# Side-chain preferences of a minibinder against a fungal YCII-related protein

The target was a YCII-related domain-containing protein from Sordariomycetes, and the sequence used may represent only one domain of it.

Target sequence: MSLFRRLNPIATQFTSIPLPARTLLRPSIASSSAPRHPSFPGIISPIRTMATPAKKTEWLVVIPDKEGVHEKRLEVRPKHFEGIKPFEESGKFKMGGAVLNEVPKDGNPQNFSFYGSTIIVVADTKEEVLDIIKKDIYTENGVWDIEKVQIWPVLLAFRNP

Starting minibinder sequence: SNNMPVPALMEMAATGDKGLFEQAESELMRQLAEARRLAKERGEELYRPRIEELERAIAMMNF

This is the structural model for those sequences.
């Protein structure tokens, strides 16, 4: 990675950052106190770097249902399924499912004991994730208890098919 | 099989129409019950992939 000598004639100290030297050496902005506005835009290297493609964070979401909403959940399901399809198809939702209080006795959704739902959402921030959940038709129709939603960034070790 | 394929049932369910959603769910449940009966009669391992396909489809409609 020897390309930008003309851009960074003097690389200053490696900070205590425990990174490979070739990964992300910030050229030290000389500790000069030069009066300046923000750096000029448009100084973007056209050269390929070792940077990986932009990868957004994956967020594990657990959303409890409100109490007493079983019938409402079943009523709203058709619109919910329609609404989540673009997210599933685009890969914005990488995993989704119902969270149950117990293992179902049969495959009849009328007999499922729903705790709520879970989703893995691809997003830049927790705030983006929360906004998606707030706008879901389950939230809007009083199925999901948005006040109890739990959101964590995750590093998935595997995803079996 | 002369059953309607799962992808077609999922497209039917994804329209947002309650009647079509319920029709697709009812047919998925019918196919699942049949697959489970055949698994008990003819071999669990033989029908396991079919049962899993149907269970996933129902789960998708219920999250």
């Amino acid at each position: 990675m020897s390309l930008f000598r003309r851009l960074n004639p003097i690389a200053t100290q490696f900070t205590s950052i425990p990174l490979p030297a070739r990964t992300l050496l910030r050229p030290s902005i000389a500790s000069s106190s030069a009066p300046r506005h923000p750096s000029f835009p448009g100084i973007i290297s056209p050269i390929r770097t070792m940077a990986t493609p932009a990868k957004k964070t994956e967020w594990l979401v657990v959303i409890p249902d409100k109490e007493g909403v079983h019938e409402k959940r079943l009523e709203v399901r058709p619109k919910h399924f329609e609404g989540i399809k673009p997210f599933e198809e685009s890969g914005k939702f990488k995993m989704g499912g119902a969270v149950l209080n117990e293992v179902p006795k049969d495959g009849n959704p009328q007999n499922f004991s729903f705790y709520g739902s879970t989703i893995i959402v691809v997003a830049d921030t927790k705030e983006e994730v929360l906004d998606i959940i707030k706008k879901d038709i389950y939230t809007e129709n009083g199925v999901w208890d948005i006040e109890k939603v739990q959101i964590w960034p995750v590093l998935l070790a595997f995803r079996n098919p | 099989s002369n059953n309607m394929p799962v992808p077609a049932l999922m497209e039917m369910a994804a329209t947002g129409d309650k009647g079509l959603f319920e029709q697709a769910e009812s047919e998925l449940m019918r196919q699942l019950a049949e697959a489970r009966r055949l698994a008990k009669e003819r071999g669990e391992e033989l029908y396991r992939p079919r049962i899993e396909e149907l269970e996933r489809a129902i789960a998708m409609m219920n999250f």

All structures and binding effects described here were computed, and they remain estimates until confirmed by experiment.

## Helix 1 and positions elsewhere in the bundle

The first variant carried E11R, a charge reversal in helix 1 of the binder, where Glu11 had made no lasting contact with the target. It ranked level with the starting sequence, which remained the working design. Arg11 found no regular partner either, and the binder's neighbouring Met10 lost its contact with target Phe81. Neither the charge at position 11 nor that contact appeared to matter much.

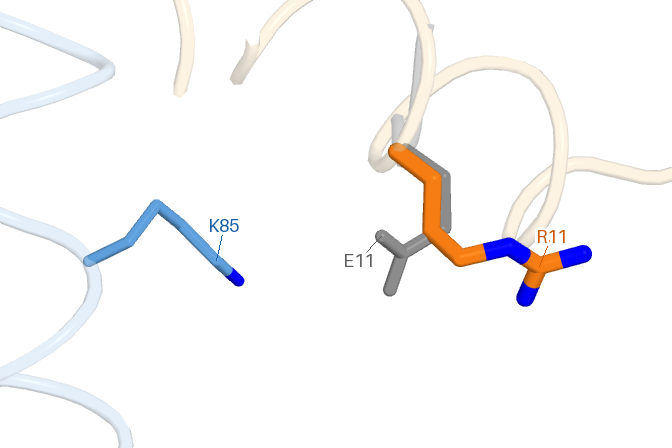
The E11R replacement near target Lys85, with the old side chain in gray, the new one in orange and target residues in blue. In every panel, a dashed line is a polar contact in that particular model; a bond that most other predictions lack is treated as absent in the text.

In helix 2, R36M removed the charge of an arginine that had only grazed target Asp106 and Gly107. The ranking was essentially unchanged, and the replacement was not kept. Met36 had no persistent contact with the target. Although an arginine near an aspartate might suggest a useful attraction, this pair had probably been too loosely associated to contribute.

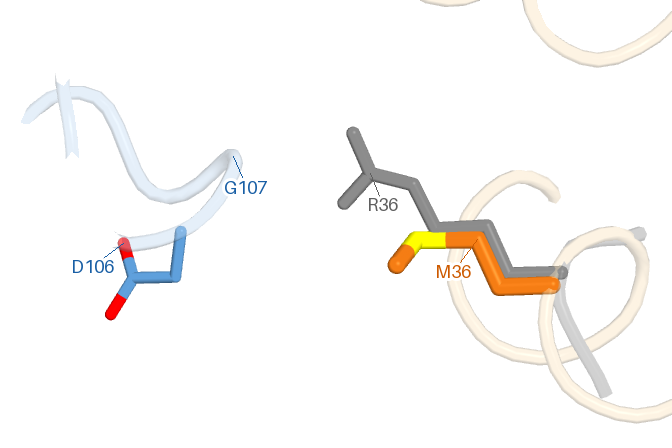
The R36M replacement with target Asp106 and Gly107.

The replacement M61L lay near the end of helix 3, where the binder's Met61 had brushed target Arg77 and Phe81. This variant performed on a par with the working design in silico and was set aside. Leu61 rested more fully against Phe81, but exchanging one medium-sized nonpolar side chain for another seemed to offer that ring little that was new.

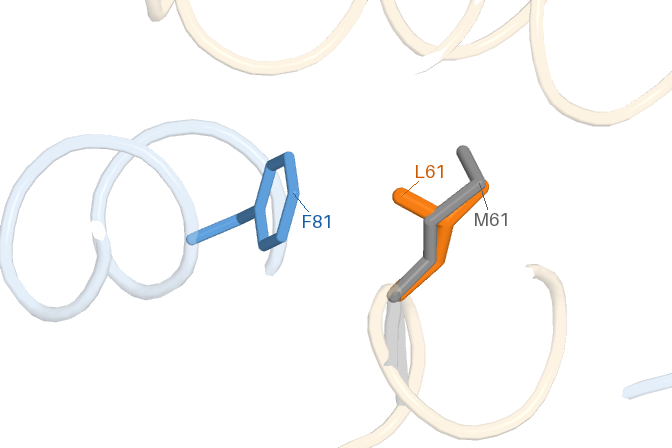
The M61L replacement with target Phe81.

With A13P, a proline took the place of a helix 1 alanine that had lain against target Phe81. The variant underperformed in silico and was discarded. The binder settled in a different position, with Pro13 only skimming target Glu82, while binder Ala14 lost its contact with Phe81 and binder Lys18 its contact with target Pro78. Proline lacks the amide hydrogen needed for helical hydrogen bonding and restricts the backbone, so it probably disturbed the segment that presented both alanines to the target.

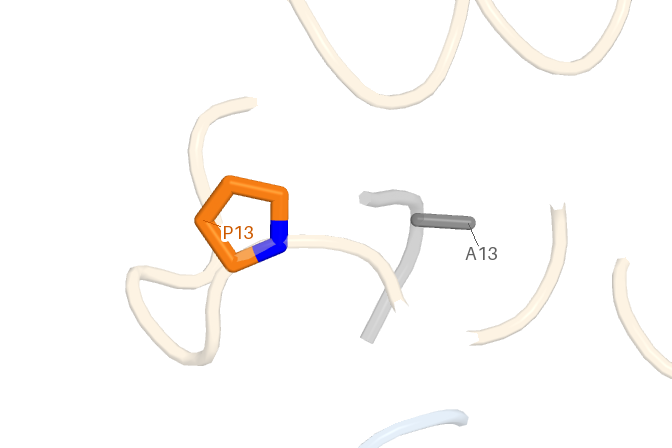
The A13P replacement, with the old binder superimposed on the new pose.

Position 11 was varied again with E11S, which put a small, neutral side chain in place of the glutamate that had stood clear of the target. No appreciable difference in rank followed, and Glu11 was retained. Ser11 also had no consistent partner. With acidic, basic and neutral residues all faring alike, this position appeared to lie outside the functional interface.

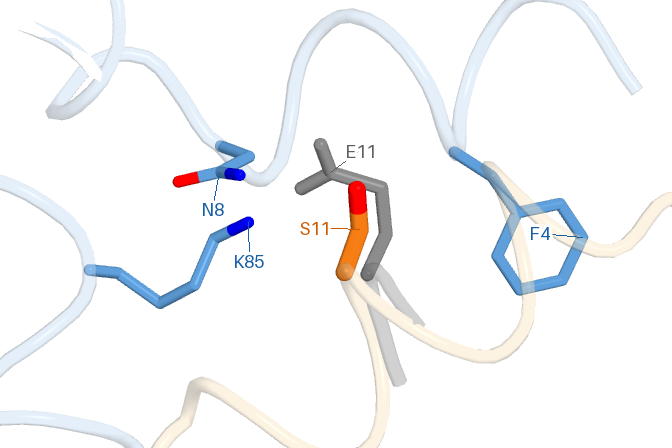
The E11S replacement with target Phe4, Asn8 and Lys85.

The variant A14L enlarged the binder's Ala14, whose methyl group had sat against Phe81 and Lys85 on a target helix. It ranked alongside the working design without displacing it. Leu14 touched the same residues as the alanine, suggesting that the site had room for a larger group but no additional surface to reward it.

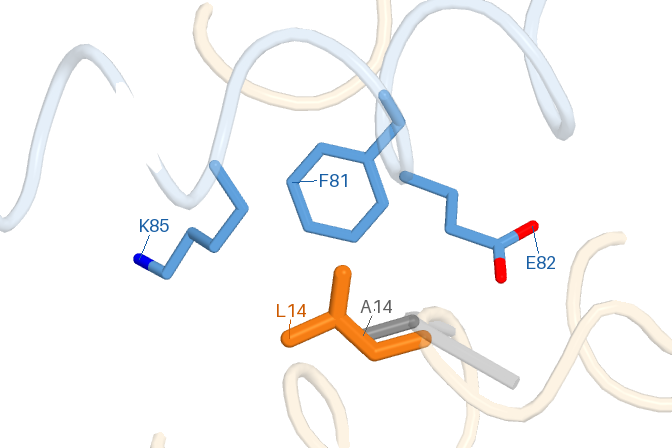
The A14L replacement with target Phe81, Glu82 and Lys85, with the old binder superimposed on the new pose.

Conversely, A14G removed the methyl group that had met target Phe81 and Lys85. This variant also matched the working design in silico, and the alanine stayed. Gly14 made only glancing contact with target Phe81, Glu82 and Lys85. The tolerance of both glycine and leucine implied that the side chain at position 14 contributed little to predicted binding, despite its place in the interface.

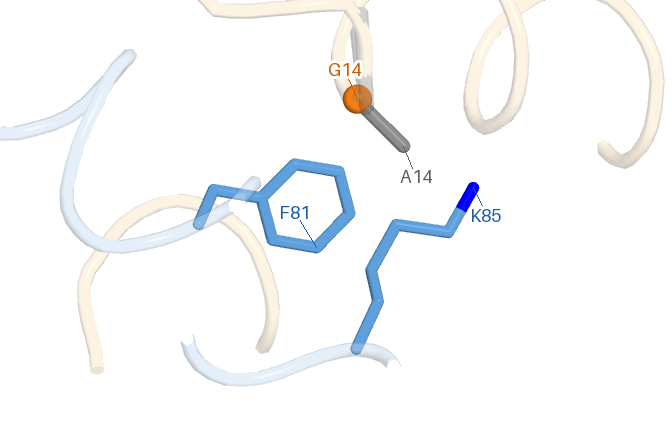
The A14G replacement with target Phe81 and Lys85.

## Helix 2 and the adjacent part of helix 3

Early in helix 2, K18Y substituted an aromatic residue for a lysine that had leaned on target Pro78. The rank was much the same, so the replacement was not carried forward. Tyr18 preserved the contact with Pro78 and also reached target Glu75. Aromatic rings often pair well with proline, but here the aliphatic stem of lysine apparently served equally well.

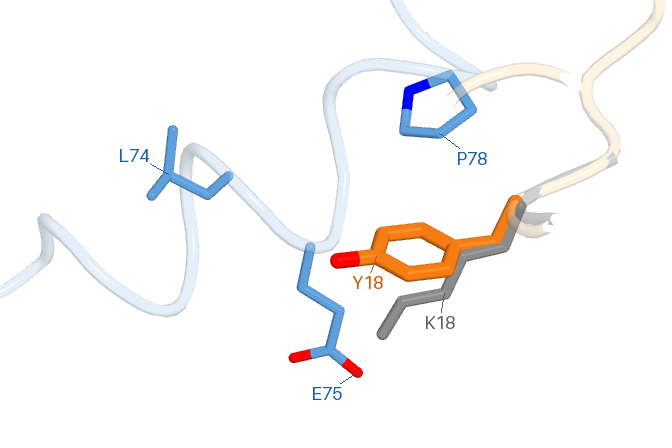
The K18Y replacement with target Leu74, Glu75 and Pro78, with the old binder superimposed on the new pose.

Further along the helix, M29I introduced a branched side chain where the binder's Met29 had contacted target Asn108 and Pro109. The variant neither outperformed nor underperformed the working design in silico, and it was not adopted. Ile29 kept both partners. Elsewhere on the binder, Ile58 came to rest against Pro109 and Lys18 drew away from target Pro78. Either nonpolar residue seemed adequate to cover this patch.

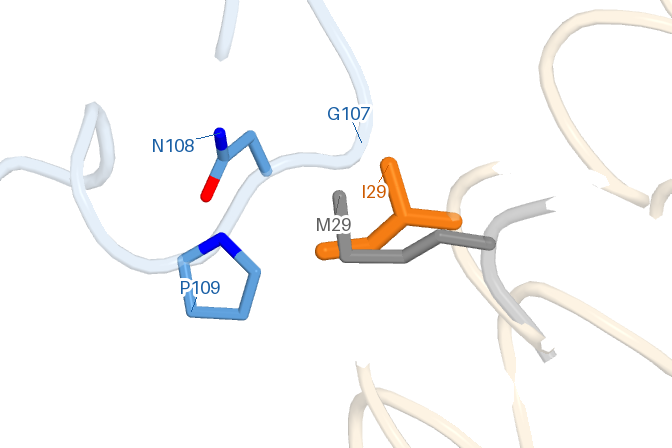
The M29I replacement with target Gly107, Asn108 and Pro109.

The replacement F21H altered the helix 2 phenylalanine whose ring had lain across target Arg77, Pro78 and Phe81. It ranked lower, and Phe21 was retained. His21 still touched the same residues and added a hydrogen bond to Arg77, but the binder moved on the target surface. The smaller, more polar ring was probably a poorer match for the largely nonpolar patch formed by the proline, the phenylalanine and the arginine's stem, and the hydrogen bond did not compensate.

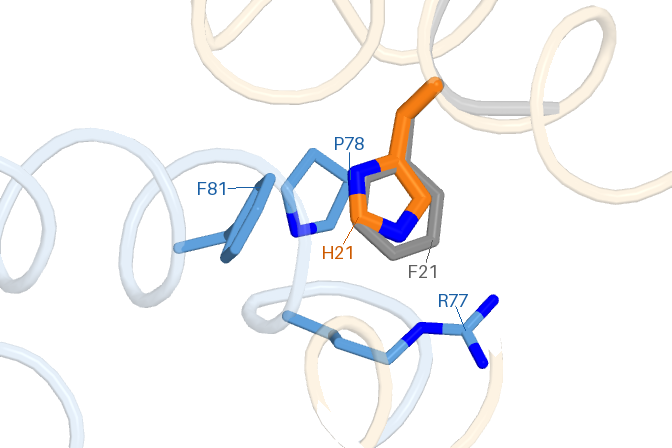
The F21H replacement with target Arg77, Pro78 and Phe81, with the old binder superimposed on the new pose.

In F21M, the same ring against target Arg77, Pro78 and Phe81 gave way to a flexible, nonpolar chain. This variant underperformed in silico as well and was dropped. Met21 maintained these contacts, while binder Lys18 gained a salt bridge to target Glu75 and binder Asn62 pressed against Arg77. The backbone of binder Phe63 lost its hydrogen bond to target Tyr138. Taken with the histidine result, this suggested that the site favored a broad, flat, hydrophobic ring, and that neither aromaticity nor hydrophobicity sufficed alone.

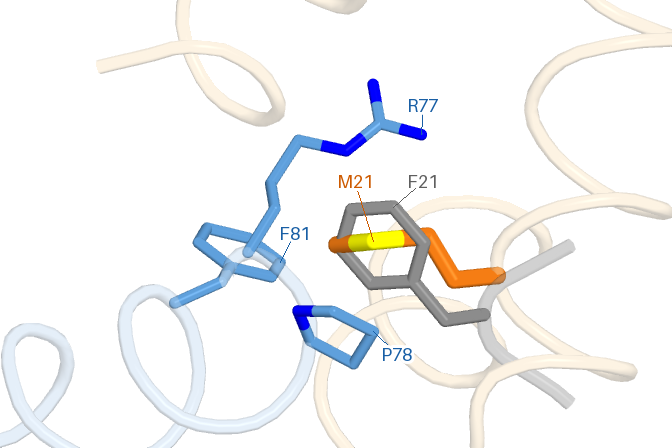
The F21M replacement with target Arg77, Pro78 and Phe81.

On helix 3, I58F enlarged an isoleucine that had been in marginal contact with target Gly107 and Pro109. Its rank was comparable to that of the working design, which kept Ile58. Phe58 lay against target Pro109 and Phe112, but other binder residues gave up contacts: Glu25 with Pro109, Met29 with Asn108, and Asn62 with Phe114. The larger ring may simply have redistributed the packing over this part of the target.

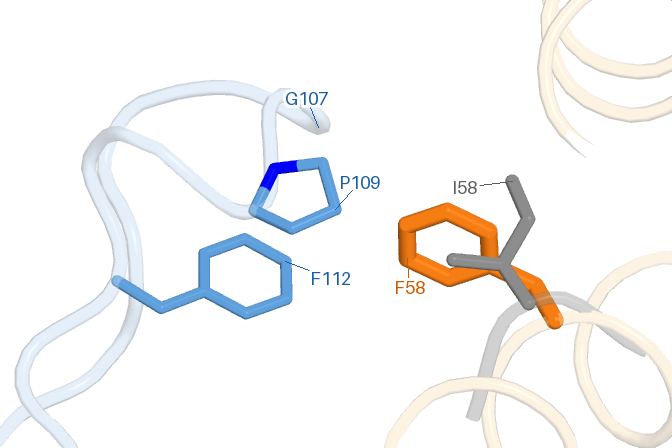
The I58F replacement with target Gly107, Pro109 and Phe112.

The variant F21K placed a positively charged chain where the binder's Phe21 had covered target Arg77, Pro78 and Phe81. It ranked far lower than the working design and was rejected. The binder could not be placed reliably on the target, so no contacts could be assigned to Lys21. The likely explanation was that lysine both forfeited the hydrophobic ring, as the other replacements here had done in part, and brought a like charge toward Arg77.

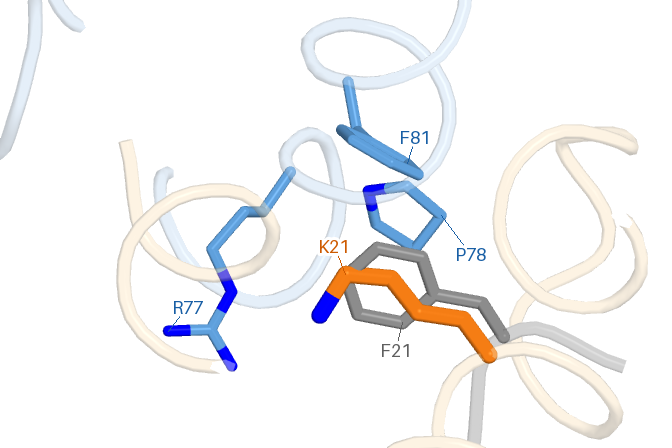
The F21K replacement with target Arg77, Pro78 and Phe81.

## The C-terminal region and the loop after helix 1

The replacement F63M changed the binder's C-terminal residue. The ring of Phe63 had nestled among target His80, Ile84, Phe93, Gly96, Gly97 and Ile119, and its backbone had formed hydrogen bonds to His80 and Tyr138. The variant outperformed the starting sequence in silico and became the working design. Met63 kept the backbone bond to His80 and packed against Ile84, Gly96, Gly97 and Ile119, but lost the bond to Tyr138 and the packing with His80 and Phe93. These contacts alone did not explain the gain. A slender, flexible side chain may have fitted between the target's helix and strands with less strain than a rigid ring.

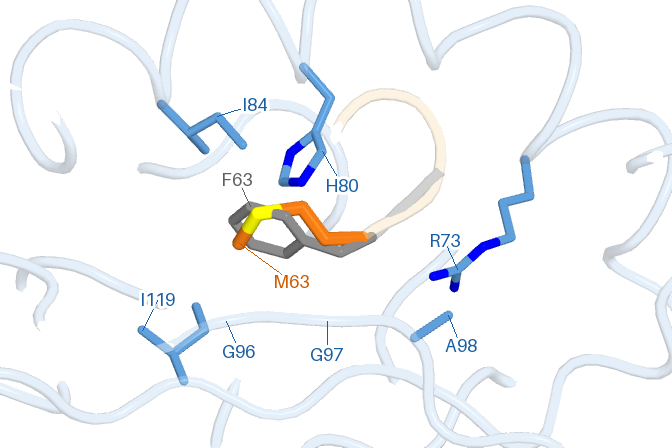
The F63M replacement with target Arg73, His80, Ile84, Gly96, Gly97, Ala98 and Ile119.

On this new background, R50E reversed the charge of a helix 3 arginine that had no regular contact with the target. The variant ranked about equally, and Arg50 was left in place. Glu50 likewise stayed away from the interface, which was consistent with charge at this position having little bearing on predicted binding.

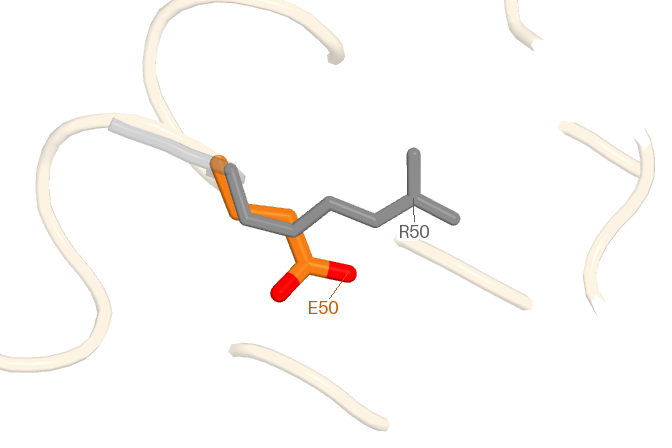
The R50E replacement in helix 3 of the binder.

Closer to the C-terminus, M60F introduced a ring where the binder's Met60 had touched target Phe81 and Glu88. It ranked higher and was carried forward, giving a working design with F63M + M60F. Phe60 retained both partners and extended to Ile84 and Lys85 on the same target helix, although binder Met10 lost contact with Phe81. The broad ring probably covered more of this helical face, where the stems of lysine and glutamate offered nonpolar surface beside Phe81 and Ile84.

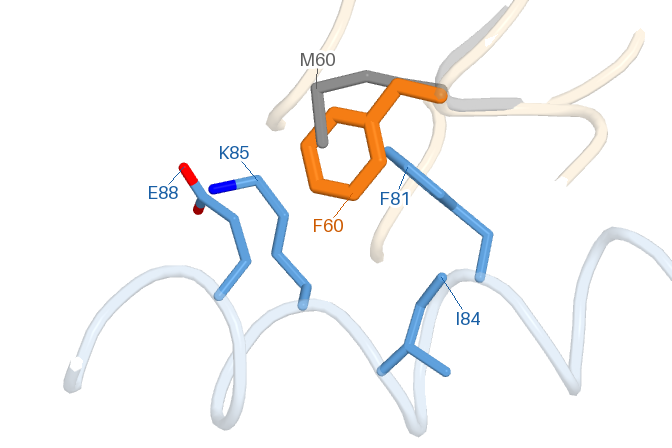
The M60F replacement with target Phe81, Ile84, Lys85 and Glu88.

In the loop between helices 1 and 2, G16D added an acidic side chain to a glycine that had lightly contacted target Pro78, Lys79 and Glu82. The variant underperformed the working design in silico, and the glycine was kept. Asp16 formed a salt bridge with Lys79, and binder Glu11 gained another with target Lys85, but the aspartate also lay close to the negative charge of Glu82. That repulsion, perhaps together with the loss of glycine's backbone freedom in the turn, may have outweighed the new pairings.

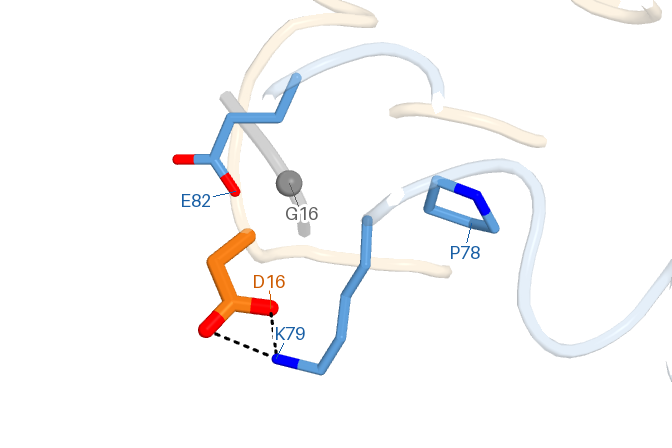
The G16D replacement with target Pro78, Lys79 and Glu82.

## The interface as a whole

The best design overall carried F63M + M60F. It ranked far higher than the starting sequence, and its interface was predicted with confidence.

Final minibinder sequence: SNNMPVPALMEMAATGDKGLFEQAESELMRQLAEARRLAKERGEELYRPRIEELERAIAFMNM

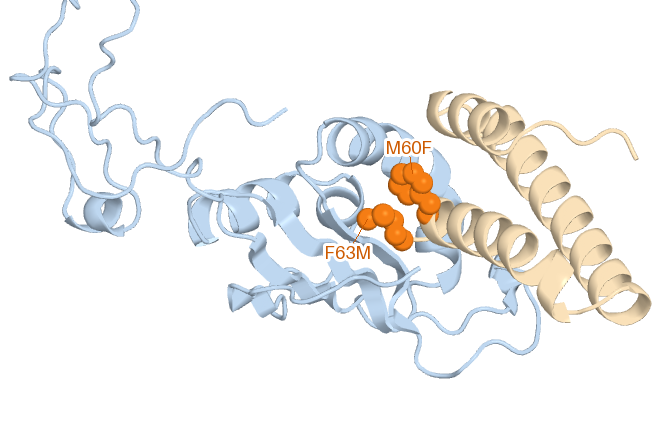
The final complex, with the target in pale blue, the binder in pale orange and the side chains that differ from the start as orange spheres.

The predictions favored a binder that surrounded target Phe81 with nonpolar groups and tucked its C-terminus in beside Ile84. Binder positions 21, 60 and 63 mattered most clearly. Phenylalanine was preferred at 21, over target Arg77, Pro78 and Phe81, and at 60, along the helical face from Phe81 to Glu88. At 63, methionine was preferred to phenylalanine for the recess lined by target Ile84, Gly96, Gly97 and Ile119, so ring size had to suit the individual site.

Polar contacts complemented this packing in the final model. Binder Glu25 formed a salt bridge with target Arg77, binder Asn62 hydrogen-bonded to Arg77 and through its backbone to Arg73, and the Met63 backbone bonded to target Arg73 and His80. Glu25 and Asn62 were never replaced, so their importance remained untested. Binder positions 11, 14, 18, 29, 36, 50, 58 and 61 tolerated the replacements tried without benefiting from them.

The predictions argued against proline at binder position 13, against aspartate in place of Gly16 beside target Glu82, and most strongly against lysine at position 21. On the whole, they favored well-fitted nonpolar side chains at the central positions over additional hydrogen bonds or salt bridges gained at the expense of that fit.